# Fitting a minibinder to an aromatic strand edge

This site, on a PH domain-containing protein from Pseudomonadota, poses two chemical problems at once. An exposed strand offers backbone groups that need hydrogen-bond partners, while bulky aromatic side chains around it need nonpolar cover. A binder has to accommodate those rings and still bring its own backbone close.

Target sequence: MEKPLIVTLEAAFAGFTFLPWFAWASNSLNPKLILHADHVEYRVLRTRTRPYGEIARVDYRKAPGTENVVLEFHGAKTTFIANTGLVRRAREAITLLHQQGCPLSERAQALLLPSGP

Starting minibinder, 88 residues: NAGNIEAFNLGGKVFFAQFFPYPSPEEEDKIMAALAKELAENLGPELNKEFKDALAAAKAKTDPKEKMKAFKEVVKKYAVMLYLKLEQ

Structure prediction before any mutation:
Amino acid sequence: MEKPLIVTLEAAFAGFTFLPWFAWASNSLNPKLILHADHVEYRVLRTRTRPYGEIARVDYRKAPGTENVVLEFHGAKTTFIANTGLVRRAREAITLLHQQGCPLSERAQALLLPSGP
Amino acid sequence: NAGNIEAFNLGGKVFFAQFFPYPSPEEEDKIMAALAKELAENLGPELNKEFKDALAAAKAKTDPKEKMKAFKEVVKKYAVMLYLKLEQ
Repeated sequence: MEKPLIVTLEAAFAGFTFLPWFAWASNSLNPKLILHADHVEYRVLRTRTRPYGEIARVDYRKAPGTENVVLEFHGAKTTFIANTGLVRRAREAITLLHQQGCPLSERAQALLLPSGP
Repeated sequence: NAGNIEAFNLGGKVFFAQFFPYPSPEEEDKIMAALAKELAENLGPELNKEFKDALAAAKAKTDPKEKMKAFKEVVKKYAVMLYLKLEQ
């Protein structure tokens, strides 16, 4: 049985690719980011799934108190933002996304380098 | 503390906003033009006019703190309305 990576999240937000400084969430619900063998499972409002091939870019965004993994999807303007709370959690998720063939932003790539944050 | 998280109301529901570092003035203009384009295409010219008027009112403020507060209010309202439309 293949083991999915269940990424521990402090929160999850929705955003837009063209509006990177703003994200939002409703006042409810358990955030979710689970990296399965052939697809990602995630939740802000309702649970969604997508094959890894639909991920157009994985980004890393840091703000005071947050360590965020950002998923951008082909043909979509909406994004998923997962606040992992710890850089170690963000690095682990981004490492697996990279191993699954997802394109990484410069910030996400830098996080995986030995001298990265 | 999850950083710059603010609660806000829209349409009788409570939402939470997360703000990341604010863009440069040049990037700000591009971002707001992109939002205006999406509002026009998905929610129609009337709502887009409301957005542009609200944005202009925010830009007209002279106090930097009040200007930023007004920009955040405009973005919270119209970006969430757009998201809900696109996710229907």

All structures here are computed, and so is every verdict on whether a swap helps, harms or preserves binding; nothing is measured.

Target residues are always labelled as such, and all others belong to the binder. At the start, the binder's second strand and the following loop pair with the backbone of target W21, A23 and A25, while its first and third helices cover nearby rings. Each candidate is made from, and compared with, the best design so far, called the reference.

## The paired strand and its neighbours

The first candidate is A17V/Y22L. Strand residue A17 rests against target F22, and loop residue Y22 against target W21. Predicted binding is weaker. Both contacts survive and V17 also reaches target W24, but F20, I31 and V75 each lose a partner. The bulkier valine may shift the fit, though its effect cannot be separated from that of Y22L.

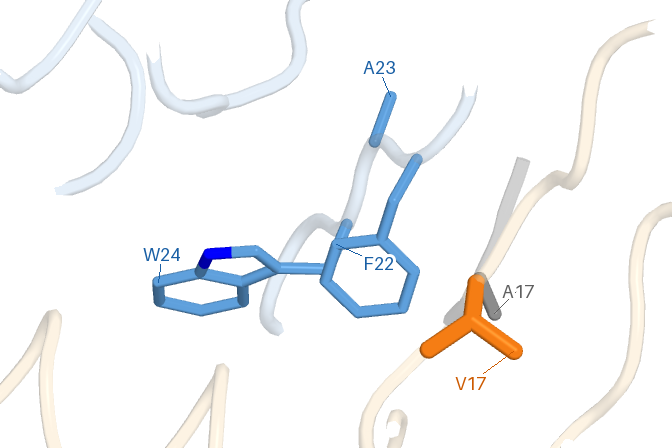
A17V beside target F22, A23 and W24, with the old side chain gray, the new one orange and target residues blue. These views use one predicted model apiece and draw its polar contacts as dashes; the text counts only contacts that most of the models share.

F19I/A79Q changes a strand residue touching target W21 and F22, and a third-helix residue also touching target F22. This candidate is far inferior by the score, and no reliable bound arrangement emerges. Removing a ring while adding a longer polar side chain plausibly spoils the enclosure of target F22.

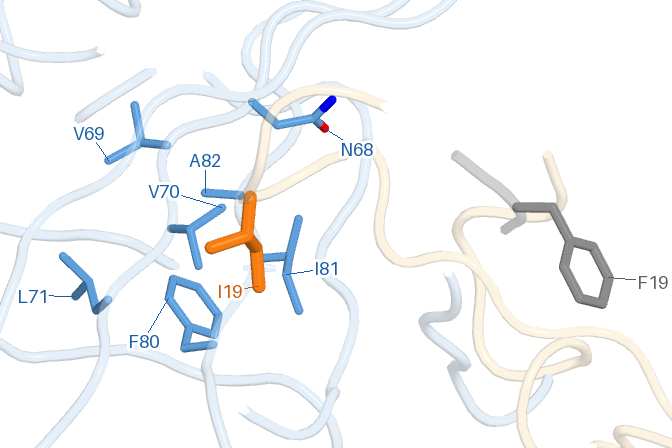
F19I, laid onto the earlier design's pose, with target N68, V69, V70 and I81.

A17V/Y83D combines the swap beside target F22 with one in the third helix, where Y83 lies against target A14, F16, W24 and T78. Predicted binding is much weaker, and the binder cannot be placed with confidence. Burying a carboxylate among rings is a likely cost, although A17V may contribute.

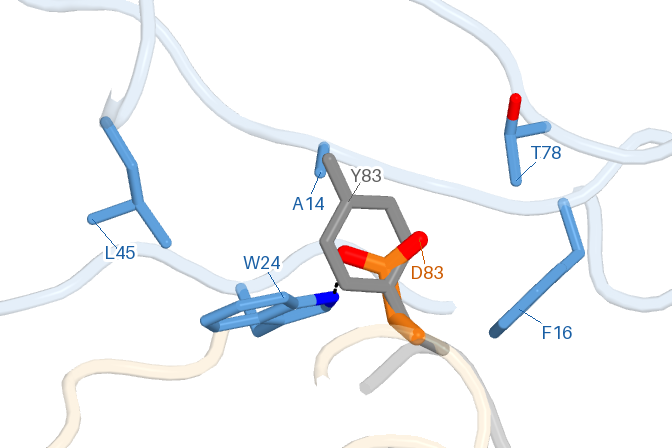
Y83D with target A14, F16, W24, L45 and T78.

F20M/Y83V replaces the same tyrosine along with loop residue F20, which touches target W21, R61, A63 and N68. The pair is far inferior by the score. M20 retains only target W21, backbone hydrogen bond included, and V83 only target F16 and W24. Both replacements are nonpolar, suggesting that shape and reach matter beyond hydrophobicity.

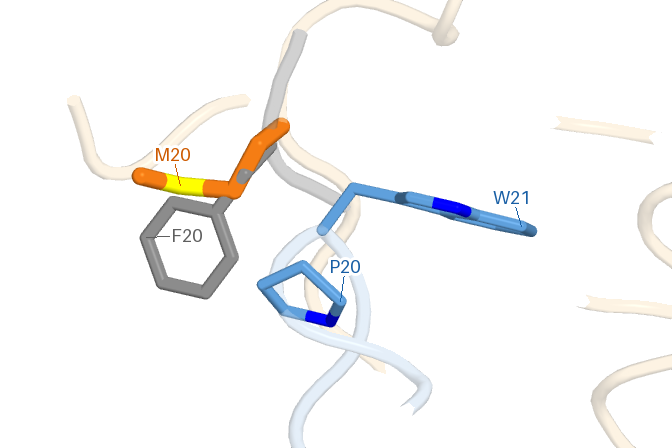
F20M with target P20 and W21, the old binder laid onto the new pose.

Q18M alters a strand residue that touches target F13 and pairs with the backbone of target A23. Predicted binding is stronger, and this candidate becomes the reference. M18 keeps both interactions and adds packing against target A23, A63 and T66. A flexible, nonpolar chain probably fills this space better than an amide that needs polar partners.

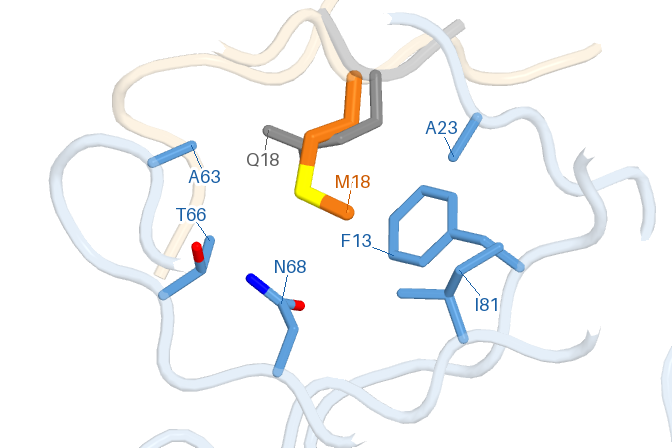
Q18M among target F13, A23, A63 and T66.

F16Y adds a hydroxyl to binder F16, whose backbone bonds to target A25. The score is essentially unchanged, so the swap is not kept. Y16 preserves the bond and touches target N27, apparently to little effect.

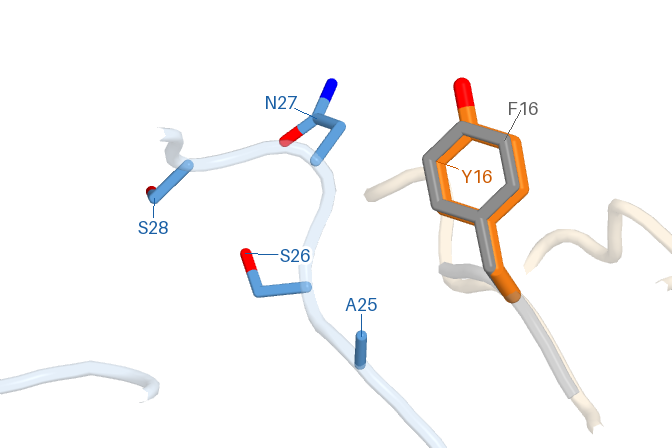
F16Y beside target A25, S26, N27 and S28.

## The helices and strand around the target's rings

E28F places a ring on the first helix, where E28 has no consistent target contact. Predicted binding stays about level, and the reference stands. F28 reaches target W21, but several binder residues already touch that ring, so more cover may add little.

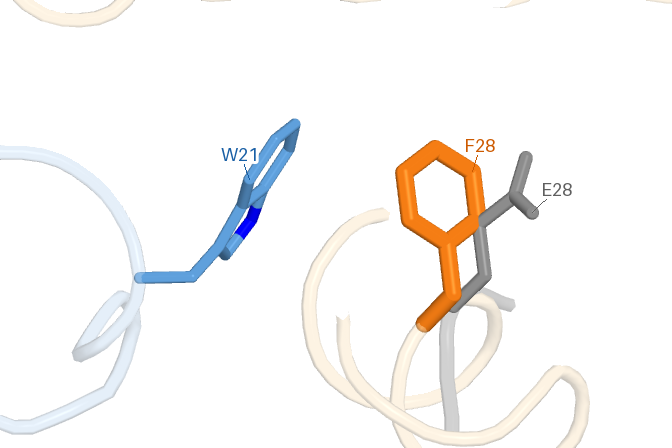
E28F with target W21.

Next comes F20Q/V75M. F20 now contacts target W21, R61, K62, A63 and N68, while third-helix V75 meets target L19, W21 and F22. The candidate is inferior by the score. M75 keeps its partners, but Q20 retains only target W21, and M18 loses target A63 and T66. The resemblance to F20M suggests that the ring bridges to the neighbouring target loop, though neither swap is tested alone.

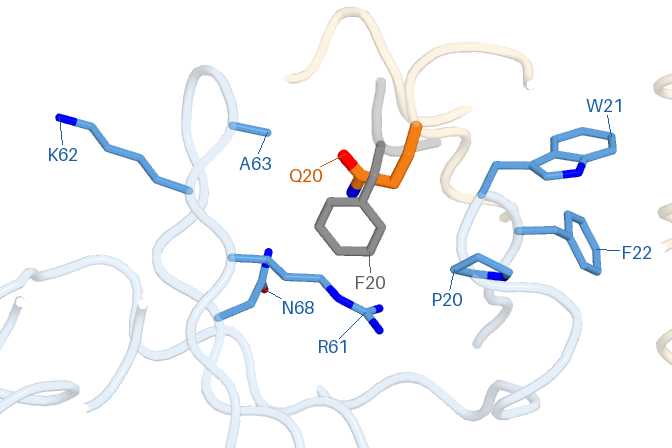
F20Q with target W21, R61, K62, A63 and N68.

F15Y/L82Y changes strand residue F15, against target W24 and S26, and third-helix L82, against target F16. Predicted binding becomes far weaker. Both tyrosines keep those contacts, and Y82 adds target F18 and a hydrogen bond to target K77. However, M18 loses target A63 and T66, and N4 loses target P64. Added bulk may displace the binder, but the contacts do not clearly explain so large a drop.

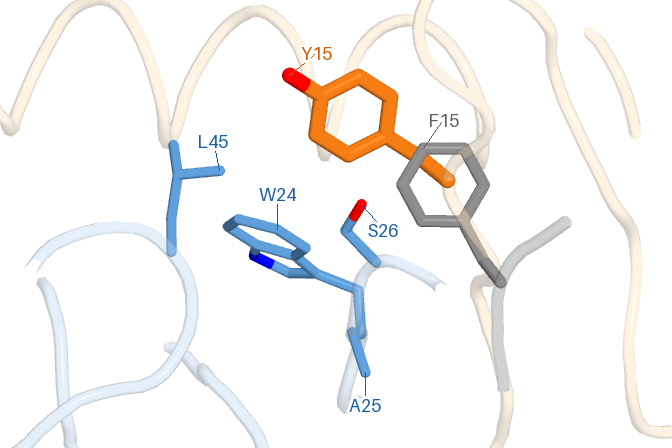
F15Y with target W24, A25, S26 and L45.

L47I/Y83D joins a second-helix position with no lasting target contact to the tyrosine covering target F16 and W24. By the score it is far inferior, with no dependable placement on the target. Two different pairings now give this result, making their shared Y83D the probable cause.

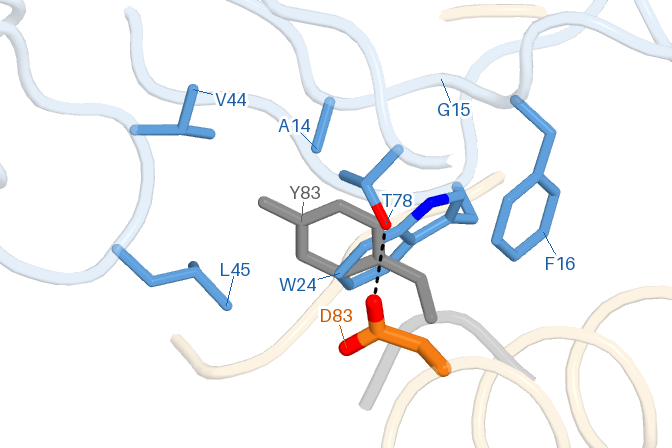
Y83D with target A14, F16, W24, V44 and T78.

A17E introduces a charge where alanine meets target F22. Predicted binding is weaker. E17 only grazes target F13, F22, A23 and W24, none of which can balance its charge. Together with the valine candidates, this suggests a preference for a small nonpolar residue.

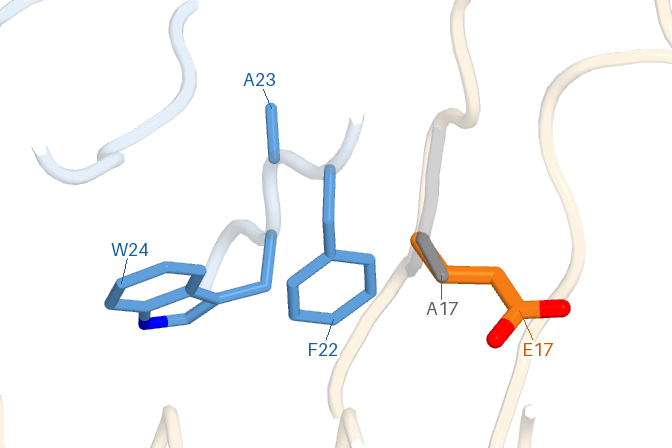
A17E beside target F22, A23 and W24.

F15L/M18W removes the ring beside target W24 and S26, and adds one where M18 meets target F13, A23, A63 and T66. The result is inferior by the score. L15 keeps its partners, but W18 misses target A63, and F20 loses target R61 and K62. The rigid indole may fit poorly here, although F15L could share responsibility.

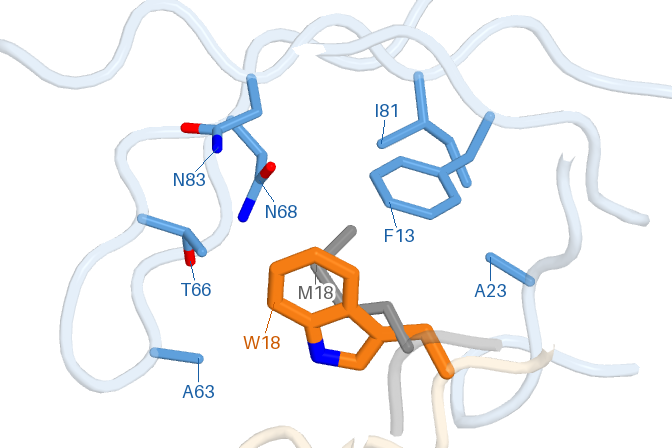
M18W among target F13, A23, A63 and T66.

## The rim and the target's loops

E87M removes a salt bridge between the end of the third helix and target R48. Predicted binding is about the same, and E87 stays. M87 merely brushes the arginine, so the salt bridge seems to contribute little, perhaps because water competes for both charges.

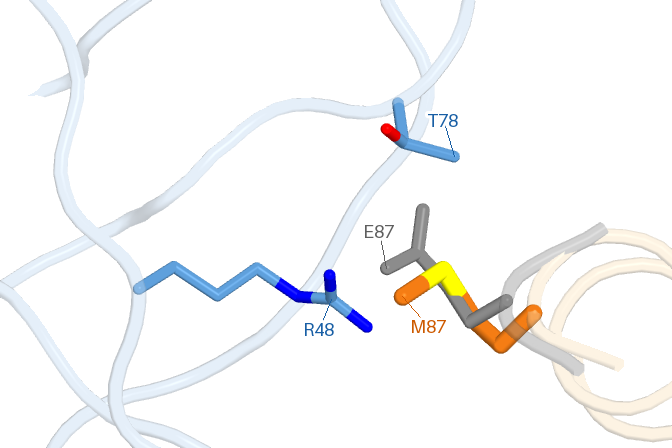
E87M with target R48 and T78.

I5M changes the first-strand residue lying against target F13. The score is comparable, leaving the reference in place. M5 touches the same ring, which suggests that either nonpolar shape serves.

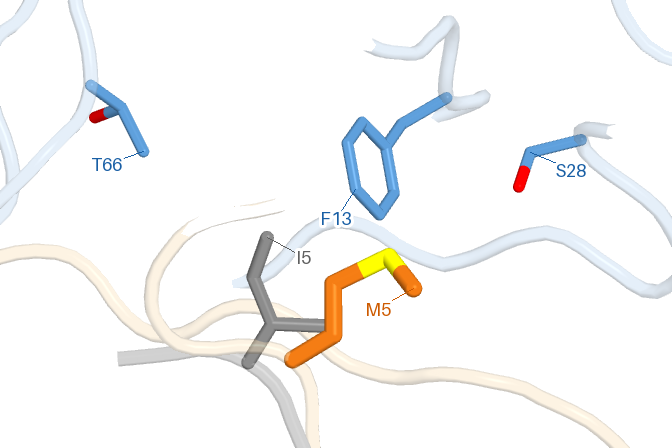
I5M with target F13, S28 and T66.

F16Y/I31A revisits the residue paired with target A25 and shortens first-helix I31, which touches target L19. This candidate is superior by the score, and both swaps enter the reference. Y16 adds target N27, while A31 and F71 now touch target W21. Since F16Y alone changes little, the gain probably depends on I31A, by itself or with the tyrosine. A smaller side chain may let the target's tryptophan settle between the helices.

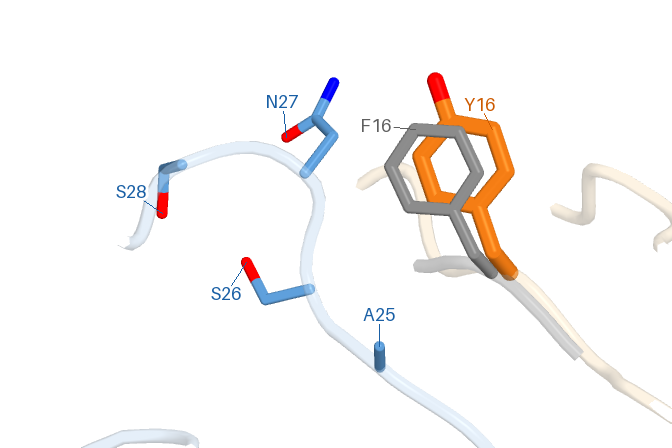
F16Y with target A25, S26, N27 and S28.

M18Y puts a phenol where methionine contacts target F13, A23, A63 and T66. Predicted binding is weaker. Y18 keeps the backbone bond but packs only against target A63, and I5 loses target F13. As with tryptophan, a rigid ring seems less able to follow this surface.

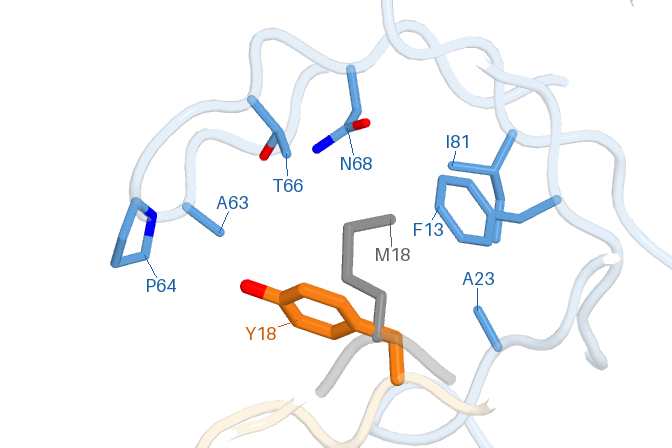
M18Y among target F13, A23, A63, P64 and T66.

L35V/F71M changes first-helix L35, against target F18, and third-helix F71, against target W21. The score marks it as far inferior. V35 touches target L19 and W21 instead, M71 has no persistent contact, and P23 and A34 lose target W21 and F18, respectively. The two swaps probably reshape the surface that cradles this target loop.

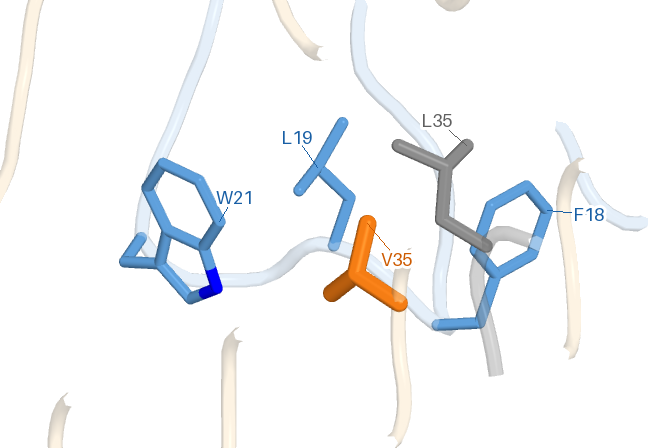
L35V with target F18, L19 and W21, the old binder laid onto the new pose.

## The whole interface

The best design carries F16Y/Q18M/I31A, and its predicted binding is far stronger than that of the starting design.

Final sequence: NAGNIEAFNLGGKVFYAMFFPYPSPEEEDKAMAALAKELAENLGPELNKEFKDALAAAKAKTDPKEKMKAFKEVVKKYAVMLYLKLEQ

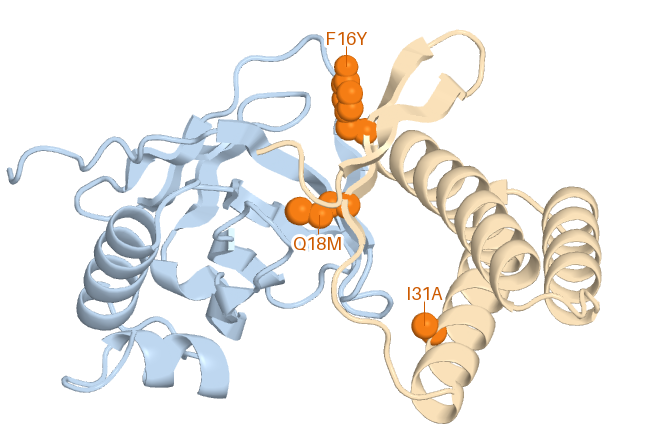
The final complex, with the target pale blue, the binder pale orange and side chains that differ from the start as orange spheres.

The predictions favor a binder whose positions 16, 18 and 20 pair with the target backbone, with small alanine at 17 and flexible, nonpolar methionine at 18. They also favor keeping the rings of F19, F20 and F71 around target W21, L35 against target F18, and Y83 across target F16 and W24, with a small residue at 31. These latter preferences rest on paired swaps and are less certain individually.

Positions 5, 16, 28 and 87 tolerate the alternatives tried. The changes to avoid are negative charge at 17 or 83, a bulky ring at 18, and trimming the aromatic side chains that span several target residues. An extra contact alone does not promise stronger predicted binding, especially when packing is lost elsewhere.